Q: How does a nanobody grip a row of strands where valines and an isoleucine sit among charged side chains and backbone groups that can take hydrogen bonds? That is the problem at this site on a chromo shadow domain-containing protein from Steinernema hermaphroditum.

The target sequence: MVDPSEYGVANGQILEEIVGVSGVTGELVAVVKYRSGVIEAVPTEVVRVYYPIELIAFYENHLRVAPPQAPEAPEAPAA

The starting nanobody: DVQLQASGGGSVQAGGSLRLSCVASQNISSFVLVGWYRQVPGSQRERVALIWDERPIYAGSVEGRFTISRDNAKNSIYLQMNNLKPEDSAVYYCRADSARGYWGQGTQVTVSS

Structure prediction before any mutation:
């Protein structure tokens, strides 16, 4: 588990918003903005401890649903 | 650990320019956020400019005057500061974030009126 004490969430900073989530480094990190104006990359495993609801809301608002190809299940009908 | 070495600070008259450089000991393409903060004694560090998702993000007080860039081949992050004002005087710190964040030592910028 990553040590949360290195991040603003554990040091008195108040989350304003989650700007984005990135996995480009091989680890999932959330880019968070605090009310102080500081922007920080925080591993999602830390964010979900401090702000689980906000992280879930971010994911829900950024879900990509596959195009409606309910017949895409038709991939299977090729069988 | 990652080492960040900031340089390029100095003294300049108002209206002048400076270019800050920050060299990382690791490939900067491995970081999600890179950029610059500044601090005046007795205050908290404030965001100046960051690069997120290949796009720059500036504090309102510097937009139009400062330009952040990075050169992945040189593991370097730059801050071009134009039309400097006395209120830009501060210690400037580079920052790089991935799963863990790192600060540079800082470089002093002093702008005389």
């Amino acid at each position: 588990m990553v040590d949360p004490s290195e991040y603003g969430v554990a040091n008195g900073q108040i989350l304003e918003e989650i700007v984005g989530v990135s996995g480009v480094t091989g680890e999932l990190v959330a880019v968070v903005k605090y009310r102080s104006g500081v922007i920080e990359a925080v591993p999602t495993e830390v964010v979900r401890v401090y702000y689980p609801i906000e992280l879930i809301a971010f994911y829900e608002n950024h879900l990509r649903v596959a195009p409606p190809q309910a017949p895409e299940a038709p991939e299977a009908p090729a069988a | 650990d990652v080492q960040l070495q900031a340089s390029g600070g100095g003294s300049v008259q108002a209206g002048g320019s400076l270019r800050l450089s920050c060299v990382a000991s690791q490939n900067i393409s491995s970081f999600v956020l890179v950029g610059w903060y500044r601090q005046v004694p007795g205050s908290q560090r404030e965001r100046v400019a960051l690069i997120w998702d290949e796009r720059p993000i500036y504090a309102g007080s510097v937009e139009g005057r400062f330009t952040i860039s990075r050169d992945n081949a040189k593991n370097s992050i730059y801050l071009q500061m134009n039309n400097l004002k006395p209120e830009d005087s501060a210690v400037y710190y580079c920052r790089a974030d991935s799963a863990r964040g790192y600060w540079g030592q800082g470089t002093q910028v002093t702008v005389s009126s």

A: It combines nonpolar and polar contacts. With each chain numbered sequentially, not by an antibody scheme, binder V32, L33, L50 and W52 cover nonpolar parts of the strands. Binder Y37, R47 and D97 hydrogen-bond to the target backbone, while binder R95 and R100 pair with target E40 and E6. All structures and binding effects here come from computational prediction, not from experiment.

Q: Each trial builds on the best design so far, the incumbent. What do W52→N and D97→E do in trial 1?

A: The variant is predicted to bind more weakly than the start. Binder W52 in CDR2 lies across target V19, G20, S22 and V31, and D97 in CDR3 bonds to the backbone of target A41. The variant cannot be placed reliably, so lost aromatic surface and an overlong acid are only possible causes.

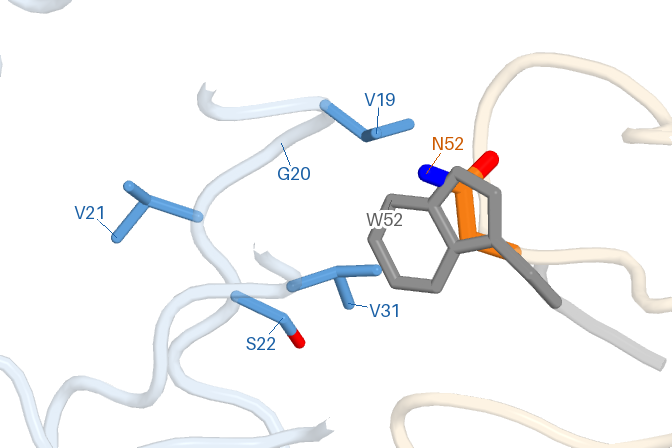
W52→N near target V19, G20, S22 and V31, with the old side chain gray, the new one orange and target residues blue. Only one of the repeated predictions is pictured each time, with dashes for its possible hydrogen bonds; the text follows the consensus of the predictions, so the two can differ.

Q: Trial 2 combines R95→V, S98→L and A99→W in CDR3. What happens?

A: Predicted affinity is lower, and the start remains the incumbent. Valine cannot keep the salt bridge to target E40, and tryptophan may crowd the spot where alanine meets target Y7 and E27. No dependable binding mode emerges, and the substitutions cannot be judged separately.

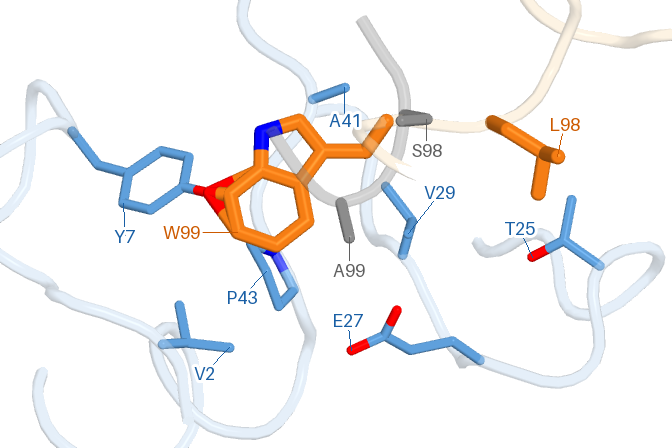
A99→W and S98→L near target Y7, T25, E27, V29 and A41.

Q: And trial 3, with L33→A, D97→Q and A99→S?

A: Together they are expected to hurt. Binder L33 in CDR1 nestles among target V31, I39, E40 and A41, a space alanine would probably leave partly empty. The residues bonding to target A41 and Y7 change too, and the resulting arrangement is uncertain.

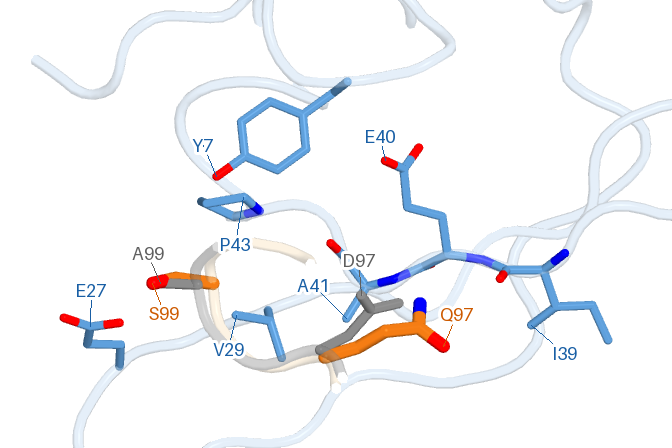
D97→Q and A99→S, overlaid on the earlier design's pose, near target Y7, E27 and A41.

Q: What about S30→N and R55→K in trial 4?

A: This variant is predicted to bind more tightly and becomes the incumbent. Binder position 30 in CDR1 only grazes target T25 with either side chain, and position 55 in CDR2 has no lasting contact before or after. The contacts do not explain the gain.

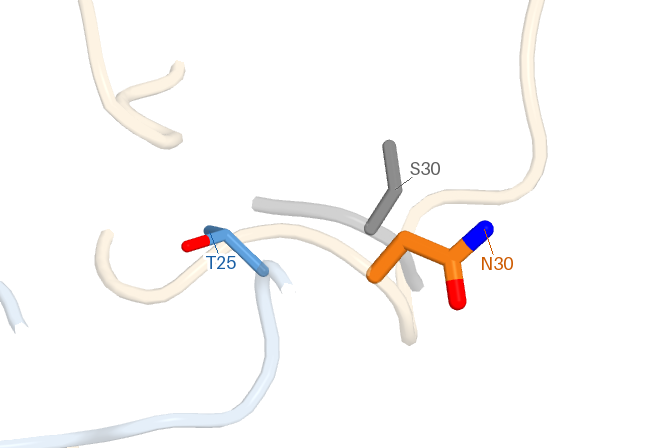
S30→N beside target T25.

Q: Trial 5 makes I57→L in CDR2. How does it fare?

A: It is predicted to bind worse and is dropped. Isoleucine rests against target I39, whereas leucine here hardly reaches it. Moving the side-chain branch seems to loosen the fit in this version of the loop.

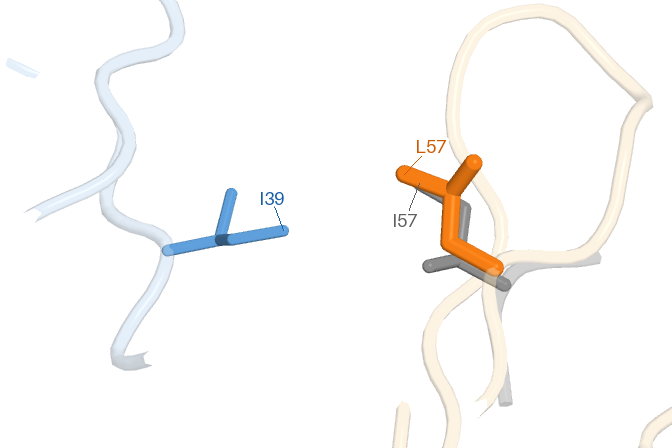
I57→L beside target I39.

Q: What does the neighbouring P56→L do in trial 6?

A: Predicted affinity is lower, so proline stays. Neither residue holds a contact with the target. Proline restricts the backbone, so an effect on loop shape is conceivable, but the contacts offer no explanation.

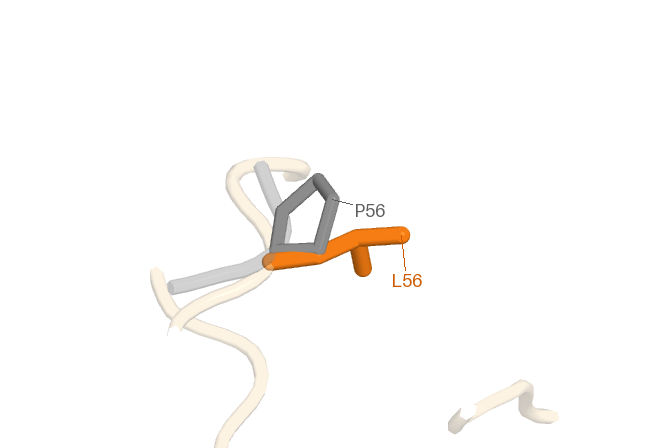
P56→L, with no target residue close enough to draw.

Q: Trial 7 puts D97→Y and S98→Y into CDR3. What is the result?

A: The variant is predicted to bind far more weakly. The aspartate that bonds to the backbone of target A41 is gone, as is the small serine skimming target T25, V29 and A41. The rings may be too bulky here, though there is no trustworthy pose to confirm it.

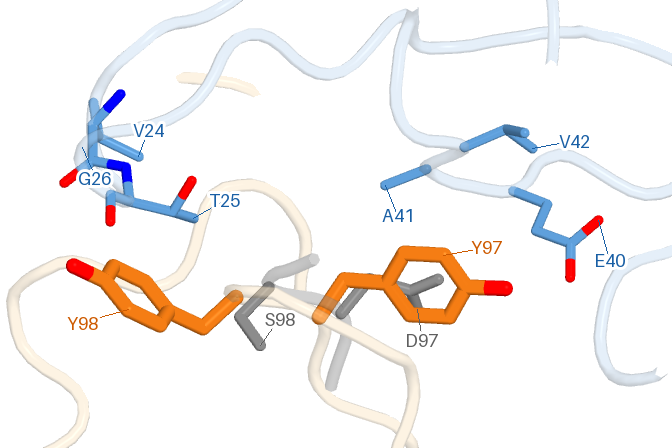
D97→Y and S98→Y, overlaid on the earlier design's pose, near target T25, E40 and A41.

Q: And S29→L in CDR1, trial 8?

A: It is expected to help, and it joins the incumbent. Neither serine nor leucine steadily touches the target, so the reason is not visible at the interface.

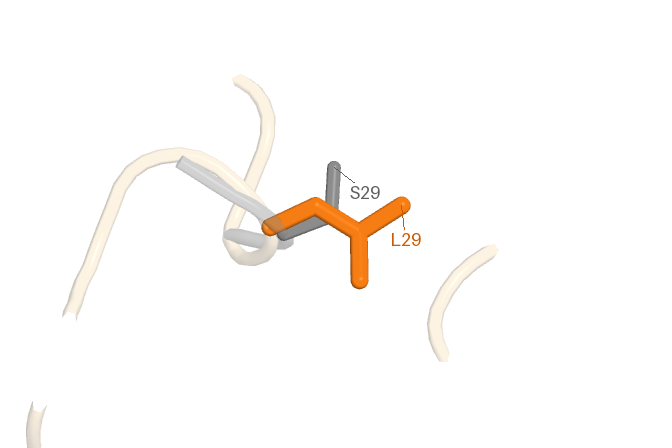
S29→L, with no target residue close enough to draw.

Q: Trial 9 exchanges aromatic rings with W52→F. What follows?

A: The design is predicted to bind worse. Phenylalanine still covers target V19, G20 and V31 but no longer reaches S22. Elsewhere, binder Y37 parts from target V38, and binder R95 loses its salt bridge to target E40. The cost may therefore depend partly on the surrounding interface.

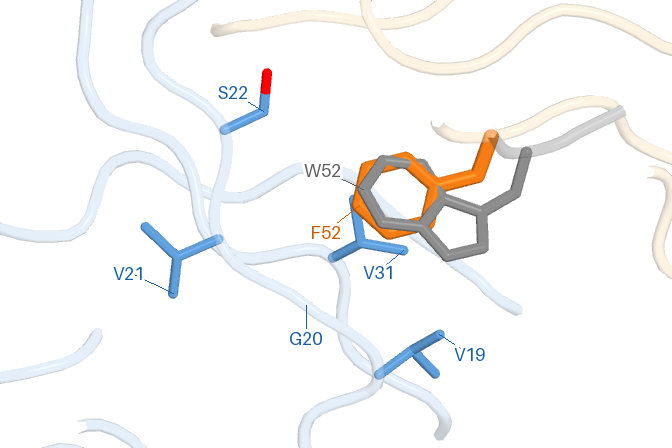
W52→F near target V19, G20, S22 and V31.

Q: What if L33→F and G101→S accompany W52→F, as in trial 10?

A: Predicted affinity is again lower than the incumbent's. Binder F33 loses target I39, binder F52 loses target S22, and position 101 in CDR3 stays out of steady contact. The salt bridge to target E40 disappears, and binder Y37 gives up both target V38 and its bond to the I39 backbone.

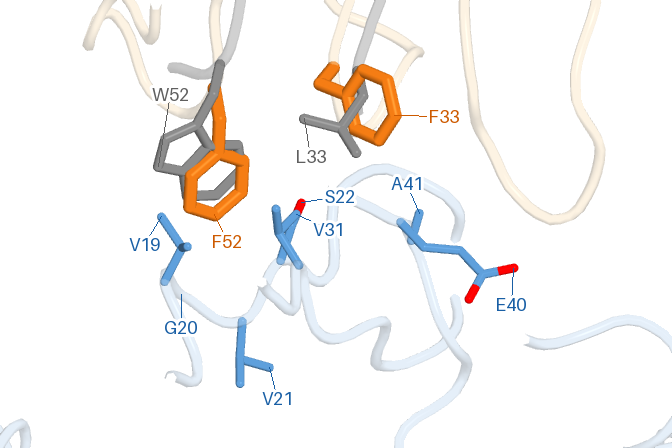
W52→F and L33→F near target V19, G20, S22, V31, E40 and A41.

Q: Trial 11 makes R95→G alone. What does that do?

A: It is expected to hurt badly. The salt bridge to target E40 vanishes and the nanobody shifts. Binder V32 trades target S22 for A41, binder L33 leaves target V31, and binder D97 loses its bond to target A41. Glycine removes bulk and adds flexibility, so charge need not be the cause.

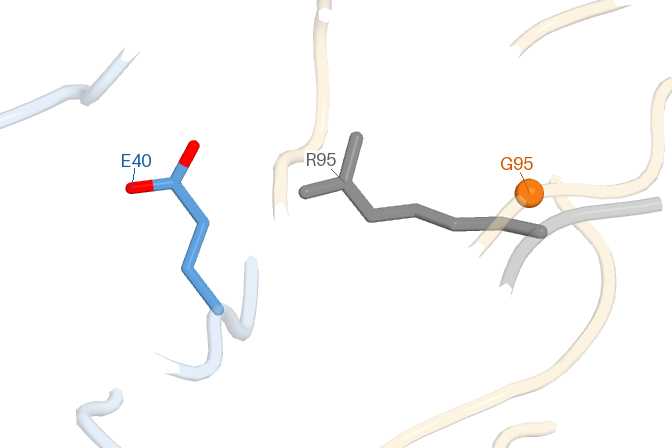
R95→G beside target E40.

Q: Trial 12 repeats P56→L, now with binder L29 present. How does it compare?

A: It is predicted to bind more weakly than the incumbent. As before, neither side chain engages the target, leaving the loss unexplained.

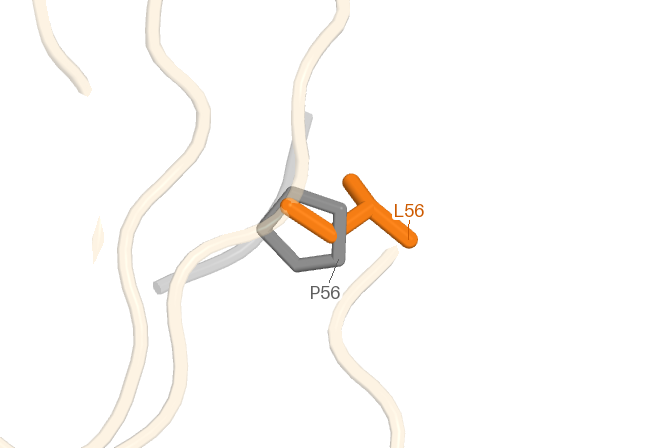
P56→L in the binder, with no target residue near enough to show.

Q: What comes of S98→G in trial 13?

A: Predicted affinity is much lower. Glycine brushes target T25, V29 and A41 just as serine does, so contacts do not account for it. Extra flexibility beside binder D97 is one possibility.

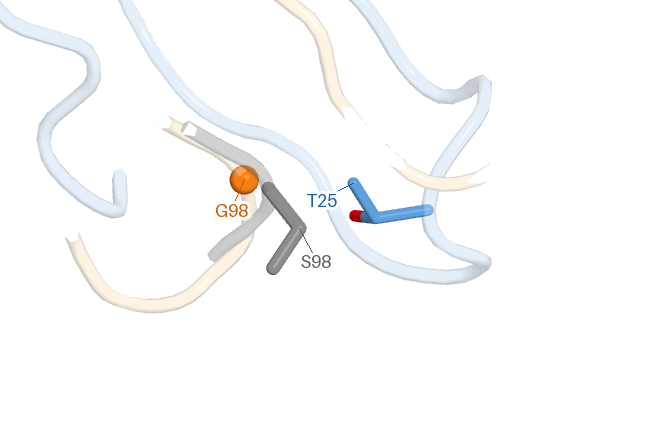
S98→G beside target T25.

Q: Trial 14 takes L33→F by itself. What is the prediction?

A: It is predicted to bind far worse. Leucine fits among target V31, I39, E40 and A41, but with phenylalanine the nanobody finds no convincing placement. A broad, rigid ring probably suits that space poorly.

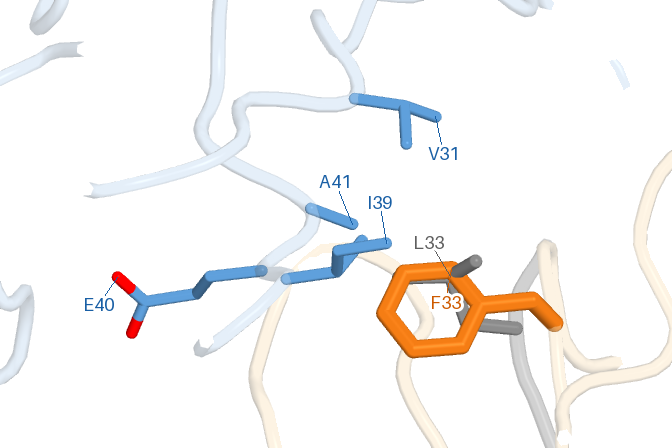
L33→F among target V31, I39, E40 and A41.

Q: And L33→I in trial 15?

A: That is expected to hurt as well, so leucine stays. Isoleucine keeps target V31, E40 and A41 but loses I39. Since the two side chains are isomers, shape appears to matter beyond size and hydrophobicity.

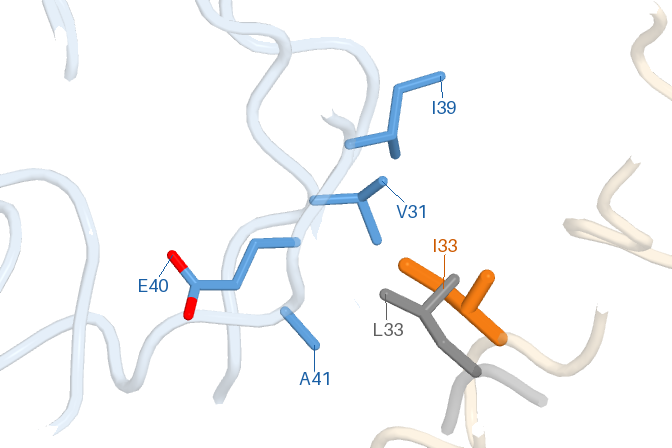
L33→I among target V31, I39, E40 and A41.

Q: Trial 16 brings together W52→F, R95→Y and S98→R. How do they do?

A: Predicted affinity is higher, and all three enter the incumbent. Binder F52 covers target V19, G20 and V31, without S22. Binder Y95 replaces the salt bridge with glancing contact at target I39 and E40, and binder R98 just grazes target T25. Although binder Y37 leaves target V38, binder V32 gains target A41 and binder A99 gains target P43. That new packing may outweigh the losses. W52→F alone is unfavourable, so context matters, but no single substitution earns the credit.

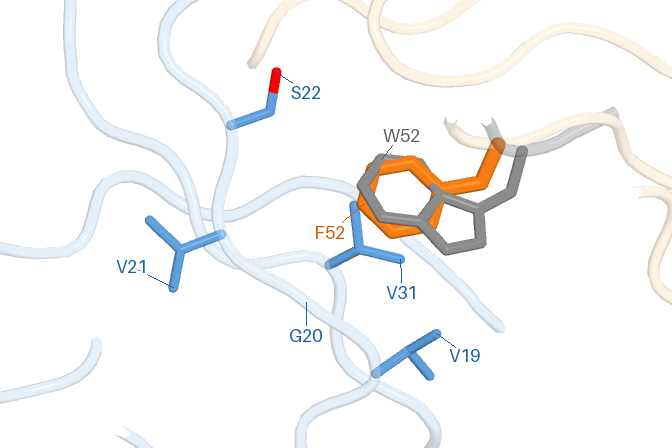
W52→F beside target V19, G20, V21, S22 and V31.

Q: Trial 17 changes CDR2 with D53→E, P56→L and I57→L. What happens?

A: The design is predicted to bind better and becomes the incumbent. Binder L57 rests on both target V19 and I39, where isoleucine meets only I39. Binder E53 newly brushes target V21 and S22, L56 remains out of contact, and binder K55 gains a hydrogen bond to the backbone of target V19. Both leucine substitutions are unfavourable singly in earlier designs, which suggests that the loop sits differently in this setting.

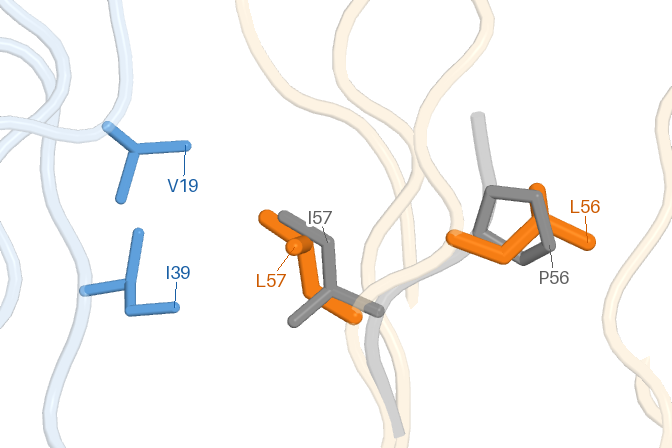
I57→L and P56→L with target V19 and I39.

Q: What about restoring starting residues with L57→I, Y95→R and R98→S in trial 18?

A: That is expected to hurt greatly. Binder I57 loses target V19, and R95 fails to recover its salt bridge, while binder S98 again skims target T25, V29 and A41. Target A41 loses its packing with binder V32 and its bond to D97, and target P43 loses binder A99. Restoring a residue need not restore its contacts.

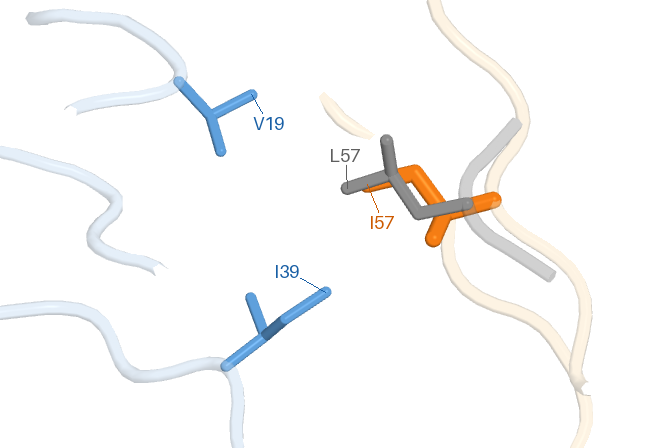
L57→I near target V19 and I39.

Q: Trial 19 pairs F31→L in CDR1 with Y95→I. What is the outcome?

A: The variant is predicted to bind much more weakly. Binder position 31 grazes target V24 either way, but I95 lacks tyrosine's light contact with target I39 and E40. Binder L33, L57 and A99 lose target V31, V19 and P43, respectively. Either aromatic ring may help support the loops, but their effects are not separated.

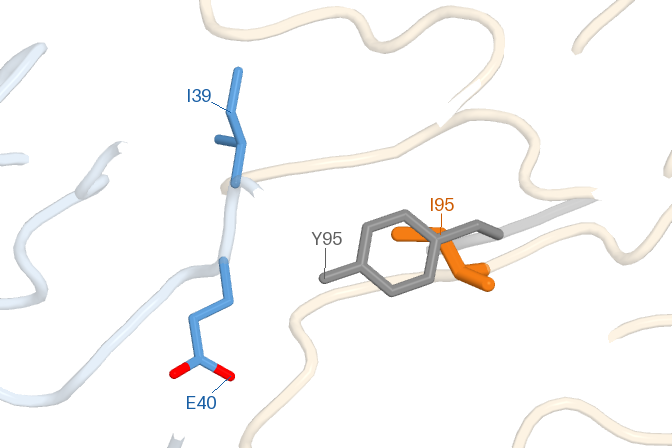
Y95→I near target I39 and E40.

Q: Which design is best overall?

A: The one from trial 17, which is predicted to bind far more tightly than the start and has a confidently modelled interface. It carries S29→L, S30→N, W52→F, D53→E, R55→K, P56→L, I57→L, R95→Y and S98→R.

Its sequence: DVQLQASGGGSVQAGGSLRLSCVASQNILNFVLVGWYRQVPGSQRERVALIFEEKLLYAGSVEGRFTISRDNAKNSIYLQMNNLKPEDSAVYYCYADRARGYWGQGTQVTVSS

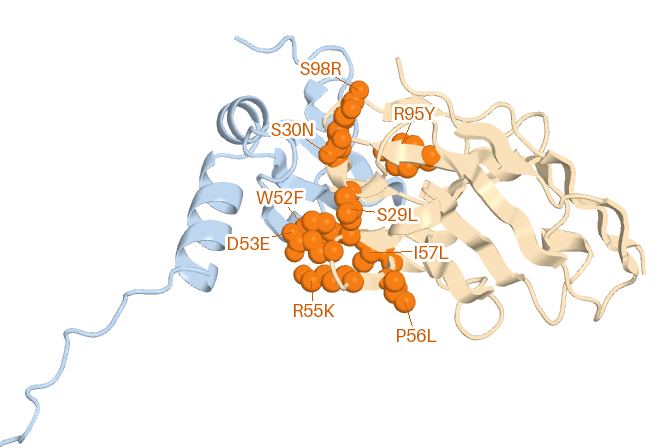
The whole final complex, with the target pale blue, the binder pale orange and side chains that differ from the start as orange spheres.

Q: So what does this target want from a binder?

A: The predictions favor closely fitted nonpolar side chains over target V19, V29, V31, I39 and A41. On the binder, that means leucine at 33, supported by V32 and L50, an aromatic ring at 52, and leucine at 57 when the loop lets it reach target V19. Around that packing, binder Y37, R47, K55 and D97 hydrogen-bond to the backbone of target I39, G37, V19 and A41, respectively, and the backbone of binder A99 bonds to target Y7. The salt bridge to target E40 is dispensable when binder Y95 comes with F52 and R98.

The predictions disfavor phenylalanine or isoleucine at binder position 33 and glycine at 95 or 98. Every variant replacing binder D97 also has lower predicted affinity, though none changes it alone. Binder F52, L56 and L57 are favored only in combinations, so each is best kept with the substitutions that accompany it.